# Sequence changes in a minibinder against a DUF2958 protein

The target was a DUF2958 domain-containing protein from Bacteroidales.

Target sequence: MITSELQKRLADYPLYSQDGKHKDALCIAVFYLGNIRWYIMEGQQEGNDFTLYGIVTGLQETEYGYQSVTEMESITYDASEYGLGTLRIEQDKDFKPCTLAEIEDAELQAFLSRLYDKD

Starting binder sequence: NNLTPAEQYSMNFAVRVIAALFDRPVEEVARRFEELRRAREGSGSEALIAVAQQLFQELMRESIERANQ

Co-folded model of the target and the binder:
Amino acid sequence: MITSELQKRLADYPLYSQDGKHKDALCIAVFYLGNIRWYIMEGQQEGNDFTLYGIVTGLQETEYGYQSVTEMESITYDASEYGLGTLRIEQDKDFKPCTLAEIEDAELQAFLSRLYDKD
Amino acid sequence: NNLTPAEQYSMNFAVRVIAALFDRPVEEVARRFEELRRAREGSGSEALIAVAQQLFQELMRESIERANQ
């Protein structure tokens, strides 16, 4: 899950490094499973694991959260009986880093507006 | 209930992911997960993974049956 390239990029964005940037925070990577999206802004090695920080959409509620890479990798479901192979959380390899404000996800944009756009 | 805090977190994460994949209420998926977990002997991460796999298969069969109605 954590490639050498992603690890190098996240070295500049450790946990807490984008505090206070709100919508201007840079999204470094996107992971997905089905309609679930993990928009990752920060990451850091912690012991024998790696912790990601970002916003998750598609899990009933959109929220900021910390995610263990070991735990994300444990999400595997055998769907081979249905011709789908093994389902797992994967990185969008075509995603290019951009700010949260620039991401085309209506659920994400509604969430950011609720938090940061005061009347 | 003999789950460690780490096991509880992993169970809750798996339940939320499964609920999202099948567009089911988290509370219903959590209840079904717990029923399957209590019916199995074993503990630890391997047992939780096996329960999650079994629940995934049950919900897949149900979704296919609904699509055929």

All structures and changes in binding described here were predicted by computation, not measured.

## 1. Y9R

The binder's Tyr9, in helix 1, lay against the target's Glu71 and hydrogen-bonded to the backbone of its Tyr66. With arginine in this position, predicted affinity was much higher.

Arg9 gave up the backbone bond and formed a salt bridge with Glu71. A positive charge probably suited this acidic neighbor better than an aromatic ring did. The mutant became the baseline, the design on which further mutations were made and judged.

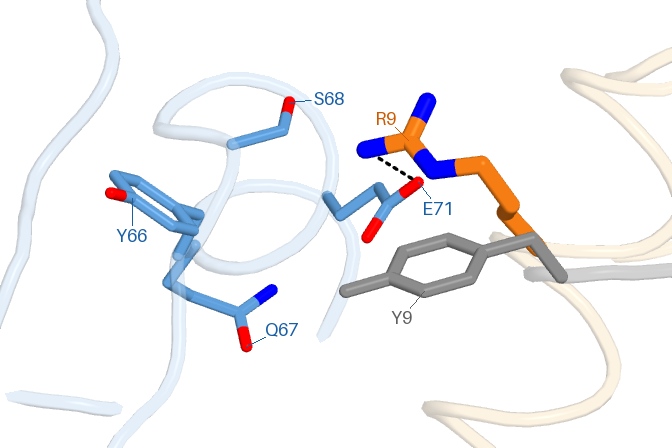
Y9R beside the target's Tyr66 and Glu71, with the old side chain in gray, the new one in orange and target residues in blue. In every panel, a dashed line is a polar contact in that particular model; the text counts only contacts that most of the models share.

## 2. F13R

One turn along helix 1, Phe13 nestled among the target's Trp38, Glu71, Met72, Ile75 and Ile89. Exchanging it for arginine sent computed binding sharply down.

Arg13 made its own salt bridge to Glu71, but the hydrophobic contacts vanished, and the binder's Ala20 lost touch with the target's Leu59. Another charge pair apparently could not replace a ring in a greasy pocket.

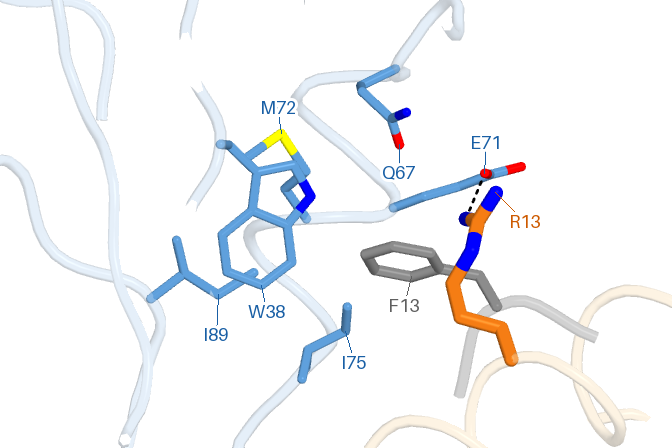
F13R among the target's Trp38, Glu71, Met72, Ile75 and Ile89.

## 3. F13Q

The same Phe13, in its pocket by the target's Trp38 and Met72, was next changed to glutamine. This mutant came out far behind in the prediction.

Gln13 hydrogen-bonded to the target's Gln67 but kept only Ile75 of the ring's partners. Since charged and neutral polar replacements both fared poorly, lost hydrophobic packing was the likely common cause. Phe13 stayed.

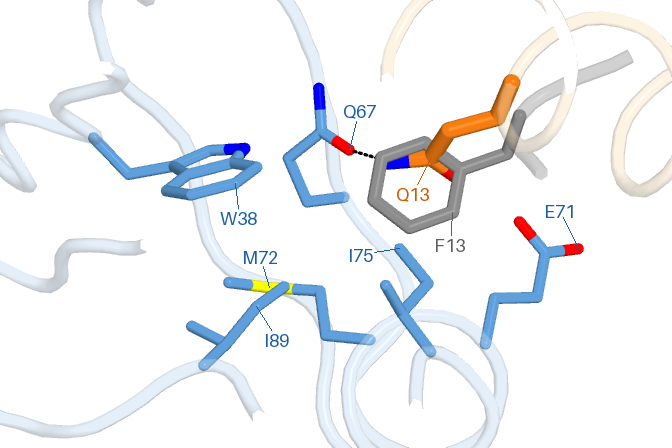
F13Q with the target's Trp38, Gln67, Met72 and Ile75.

## 4. Q53I

Gln53, in the binder's helix 3, hydrogen-bonded to the backbone of Asp78 in a target loop. Isoleucine here was predicted to diminish binding greatly.

The mutant could not be placed reliably on the target, so its contacts were unknown. An isoleucine side chain cannot form hydrogen bonds, and it may have removed an anchor to the loop.

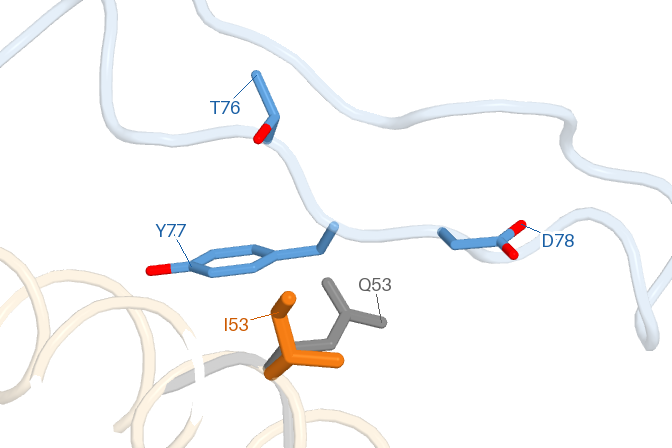
Q53I, laid onto the baseline's pose, near the target's Thr76, Tyr77 and Asp78.

## 5. F56W

Phe56 of helix 3 rested against the target's Tyr77, Ala79 and Leu87. When it was enlarged to tryptophan, predicted affinity decreased.

Trp56 kept those partners and also reached the target's Tyr82. Elsewhere, the binder's Leu21 met the target's Ile36, while the target's Gln60 traded contact with the binder's Val26 for a backbone hydrogen bond with its Arg24. These contacts did not explain the loss, though the larger ring may have nudged the binder into a poorer fit.

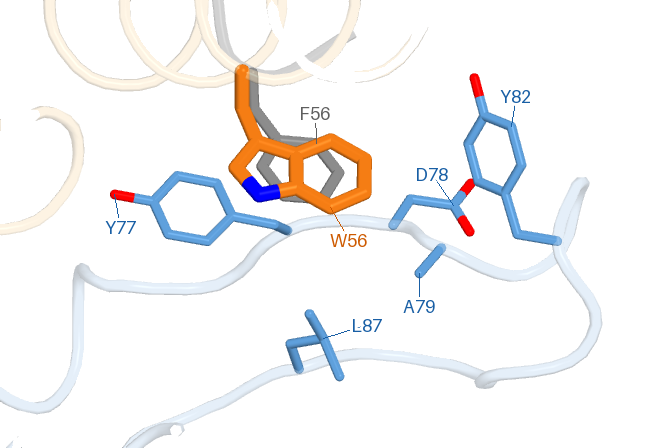
F56W against the target's Tyr77, Ala79, Tyr82 and Leu87.

## 6. S10N

Ser10, in the binder's helix 1, only grazed the target's Glu71. The asparagine mutant had a much lower predicted affinity than the baseline.

Asn10 sat more closely against Glu71 without gaining a hydrogen bond. Its amide might have crowded Arg9's salt-bridge partner, but the contacts alone did not account for so large a drop.

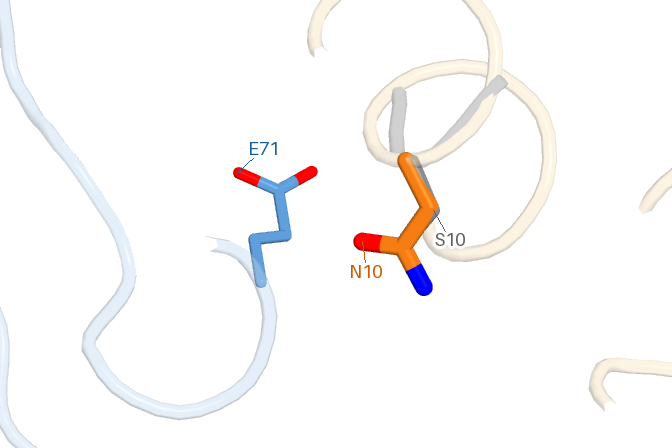
S10N next to the target's Glu71.

## 7. F56L

Leucine was the next substitute for Phe56, the ring that met the target's Tyr77, Ala79 and Leu87. Computed binding went down.

Leu56 reached only Tyr77. Packing also shifted nearby: Tyr77 exchanged the binder's Ile18 and Leu21 for its Gln57 and Met60, and the binder's Phe13 lost the target's Ile89. Leucine was probably too small to span the patch.

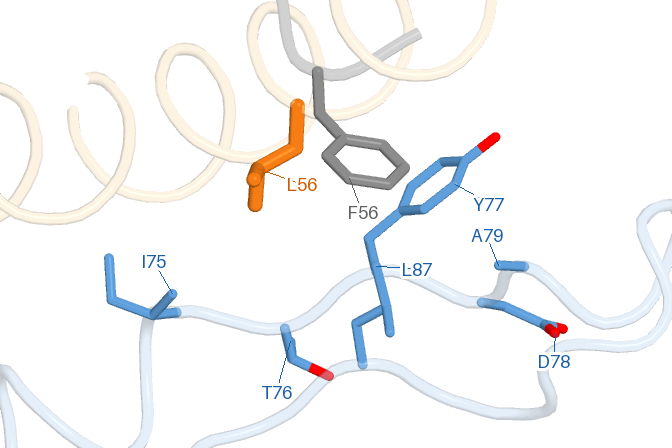
F56L with the target's Tyr77, Ala79 and Leu87.

## 8. F56Y

Changing Phe56 to tyrosine added just a hydroxyl to the ring beside the target's Tyr77, Ala79 and Leu87. In the prediction, the mutant fell far behind.

No trustworthy model of the complex emerged. One possibility is that the hydroxyl faced nonpolar surroundings with no bonding partner. Phenylalanine was retained over larger, smaller and more polar alternatives, which suggested a closely fitted site.

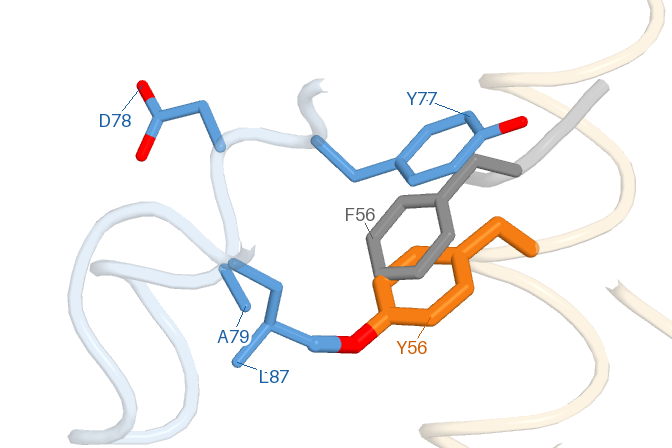
F56Y near the target's Tyr77, Asp78, Ala79 and Leu87.

## 9. R61L

Farther along helix 3, Arg61 made only glancing contact with the target's Tyr82. Replacing it with leucine lowered predicted affinity steeply.

Leu61 was just as marginal to the interface, and the binder's Arg24 gained a backbone hydrogen bond to the target's Gln60. Neither observation explained the result. Removing a positive charge near an acidic target loop may have mattered.

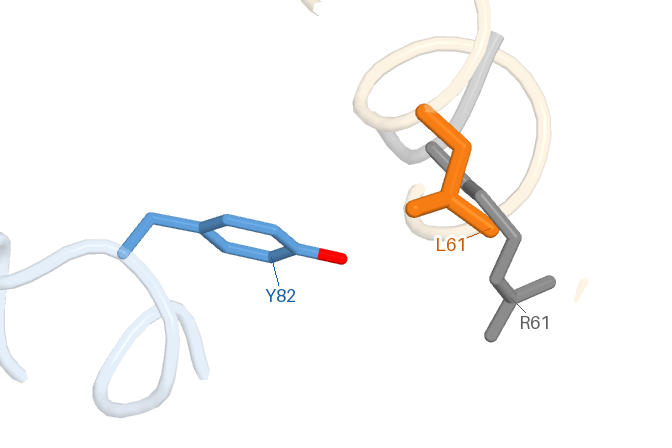
R61L near the target's Tyr82.

## 10. A14W

The small Ala14 of helix 1 lightly brushed the target's Ile75 and Tyr77. Tryptophan in its place was predicted to diminish binding severely.

Trp14 lay against the target's Ser74 and Ile75 and hydrogen-bonded to the serine. However, the binder's Ile18 and Leu21 both lost Tyr77, and its Phe13 lost the target's Ile89. The bulky ring seemed to act as a wedge, making local contacts at the expense of existing packing.

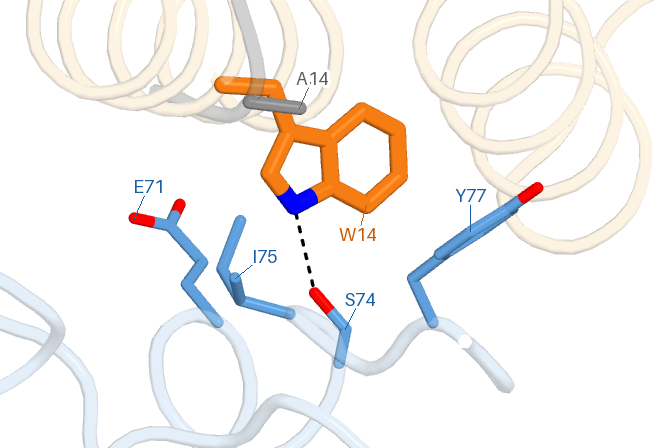
A14W beside the target's Ser74, Ile75 and Tyr77.

## 11. R16H

Arg16, also in helix 1, formed a salt bridge with the target's Glu63. With histidine there, predicted affinity was lower.

His16 lost the bridge and merely skimmed the target's Leu59 and Gln60. Being shorter and mostly uncharged, histidine probably lacked both the reach and the charge to engage Glu63.

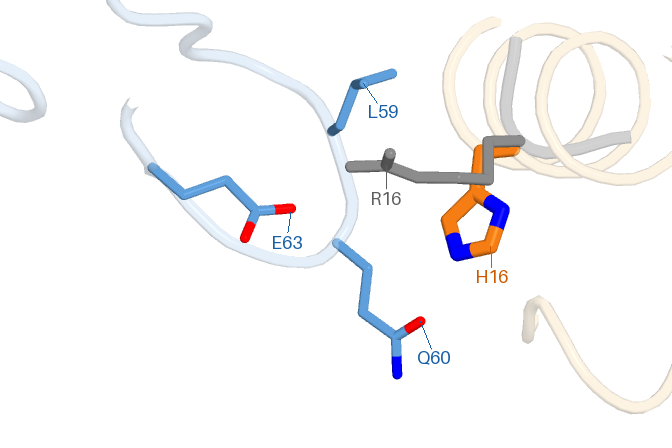
R16H with the target's Leu59, Gln60 and Glu63.

## 12. V26A

Val26, in the binder's helix 2, leaned on the target's Gln60. Trimming it to alanine left computed binding essentially unchanged.

Ala26 hardly reached Gln60, but the binder's Ala19 and Arg24 gained backbone hydrogen bonds to that residue, perhaps offsetting the loss. The baseline still carried Y9R alone.

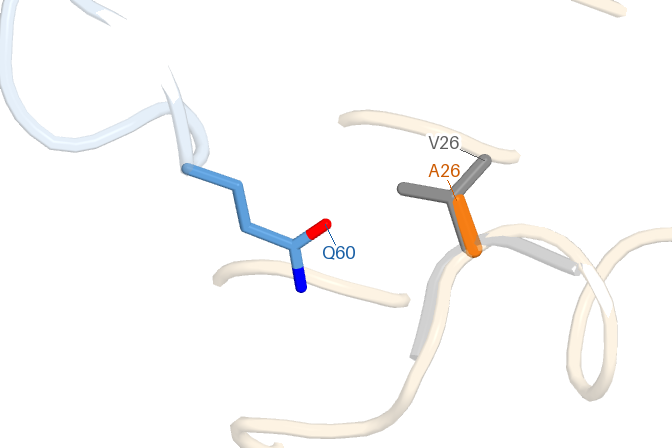
V26A next to the target's Gln60.

## 13. V17R

Val17 of helix 1 made a hydrophobic contact with the target's Ile75. On mutation to arginine, predicted affinity decreased dramatically.

The modelled binding arrangement was too uncertain to interpret. A long, charged side chain was probably hard to accommodate on this largely nonpolar part of the target.

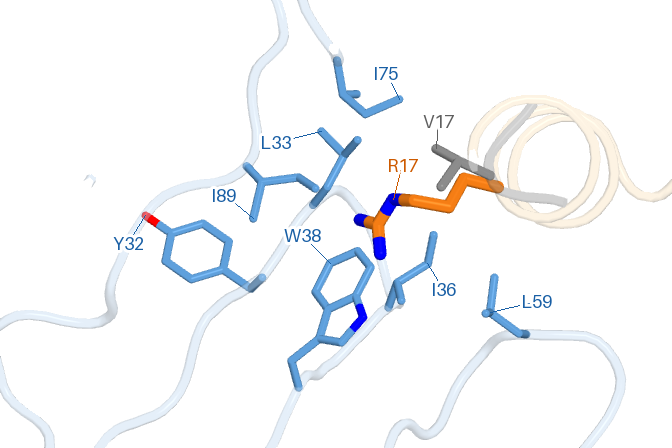
V17R, laid onto the baseline's pose, among the target's Leu33, Ile36, Trp38 and Ile75.

## 14. Q57D

Like Gln53 a turn earlier in helix 3, Gln57 hydrogen-bonded to the backbone of the target's Asp78. The aspartate mutant came out ahead in the prediction.

Asp57 hydrogen-bonded to the target's Tyr82 instead, and the binder's Phe56 gained contact with the same ring. A better hold on Tyr82 apparently outweighed having a negative charge close to the target's Glu81. The baseline became Y9R+Q57D.

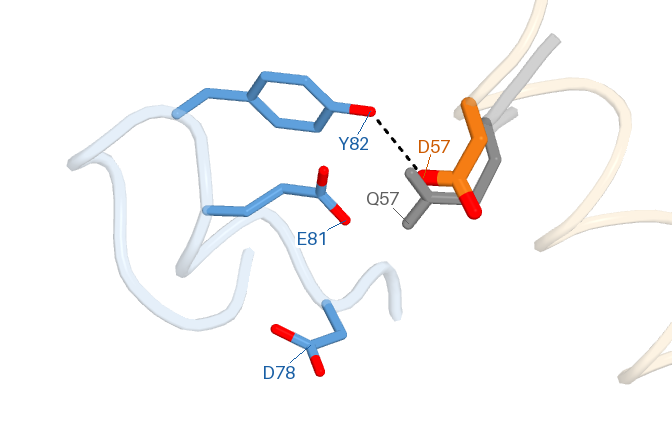
Q57D with the target's Asp78, Glu81 and Tyr82.

## 15. V26T

The binder's Val26, still resting on the target's Gln60, was swapped for the similarly shaped but polar threonine. The prediction put this mutant about level with the baseline.

Thr26 hydrogen-bonded to Gln60, while the binder's Arg16 lost its backbone hydrogen bond to that residue. The changes may have cancelled out, and the mutation was not kept.

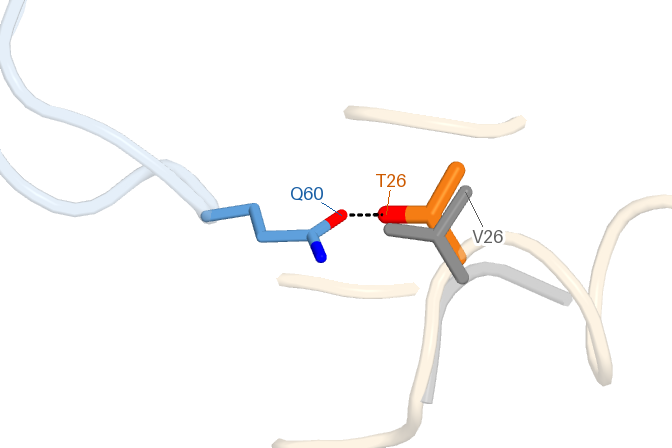
V26T beside the target's Gln60.

## 16. S10Q

Ser10 of helix 1, in faint contact with the target's Glu71, was this time replaced by glutamine. The mutation was predicted to boost binding.

Gln10 settled against the target's Ser74, as did the binder's Ile49. Glutamine is one methylene longer than asparagine, which may have let it reach Ser74 instead of pressing on Glu71, although the two were tested on different baselines. S10Q was kept.

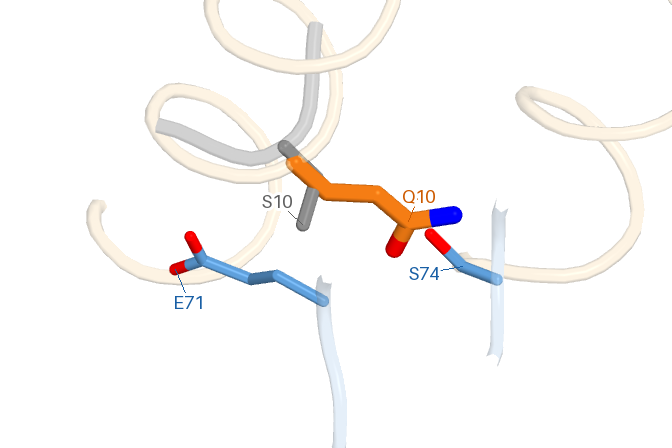
S10Q with the target's Glu71 and Ser74.

## What this target wants from a binder

The best design overall was Y9R+S10Q+Q57D, with a confidently modelled interface and a predicted affinity far above that of the starting binder.

Final binder sequence: NNLTPAEQRQMNFAVRVIAALFDRPVEEVARRFEELRRAREGSGSEALIAVAQQLFDELMRESIERANQ

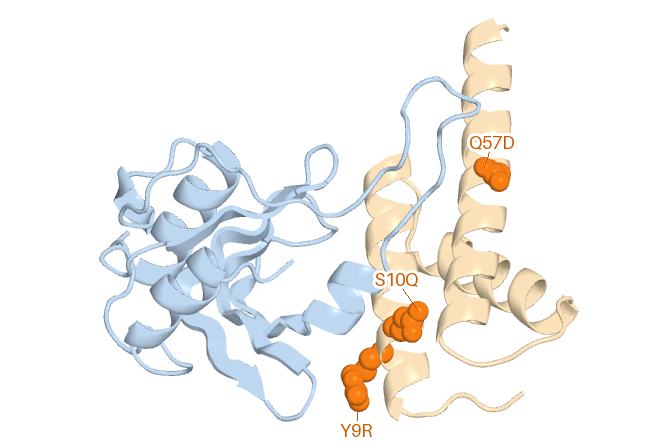
The final complex, with the target in pale blue, the binder in pale orange and the side chains changed by Y9R+S10Q+Q57D as orange spheres.

The predictions favored a hydrophobic core built around the binder's Phe13 and Phe56. The first filled the target's pocket at Trp38, Met72 and Ile75, and the second covered its Tyr77, Ala79, Tyr82 and Leu87. The binder's Val17, Ile18, Ala20, Leu21, Met60 and Ile64 extended this nonpolar surface.

Around the core, they favored polar side chains of suitable reach. Arginines at binder positions 9 and 16 paired with the target's Glu71 and Glu63, glutamines at 10 and 53 met its Ser74 and Asp78 backbone, and aspartate at 57 bonded to its Tyr82. Binder position 26 accepted valine, alanine or threonine about equally.

The changes to avoid, by these predictions, were polar or charged residues in the core at 13 and 17, bulk at 14, asparagine at 10, and tryptophan, leucine or tyrosine at 56. Arg16, Gln53 and Arg61 were also better left in place, the last for unclear reasons. An added contact was no guarantee of higher predicted affinity, particularly when it disturbed packing elsewhere.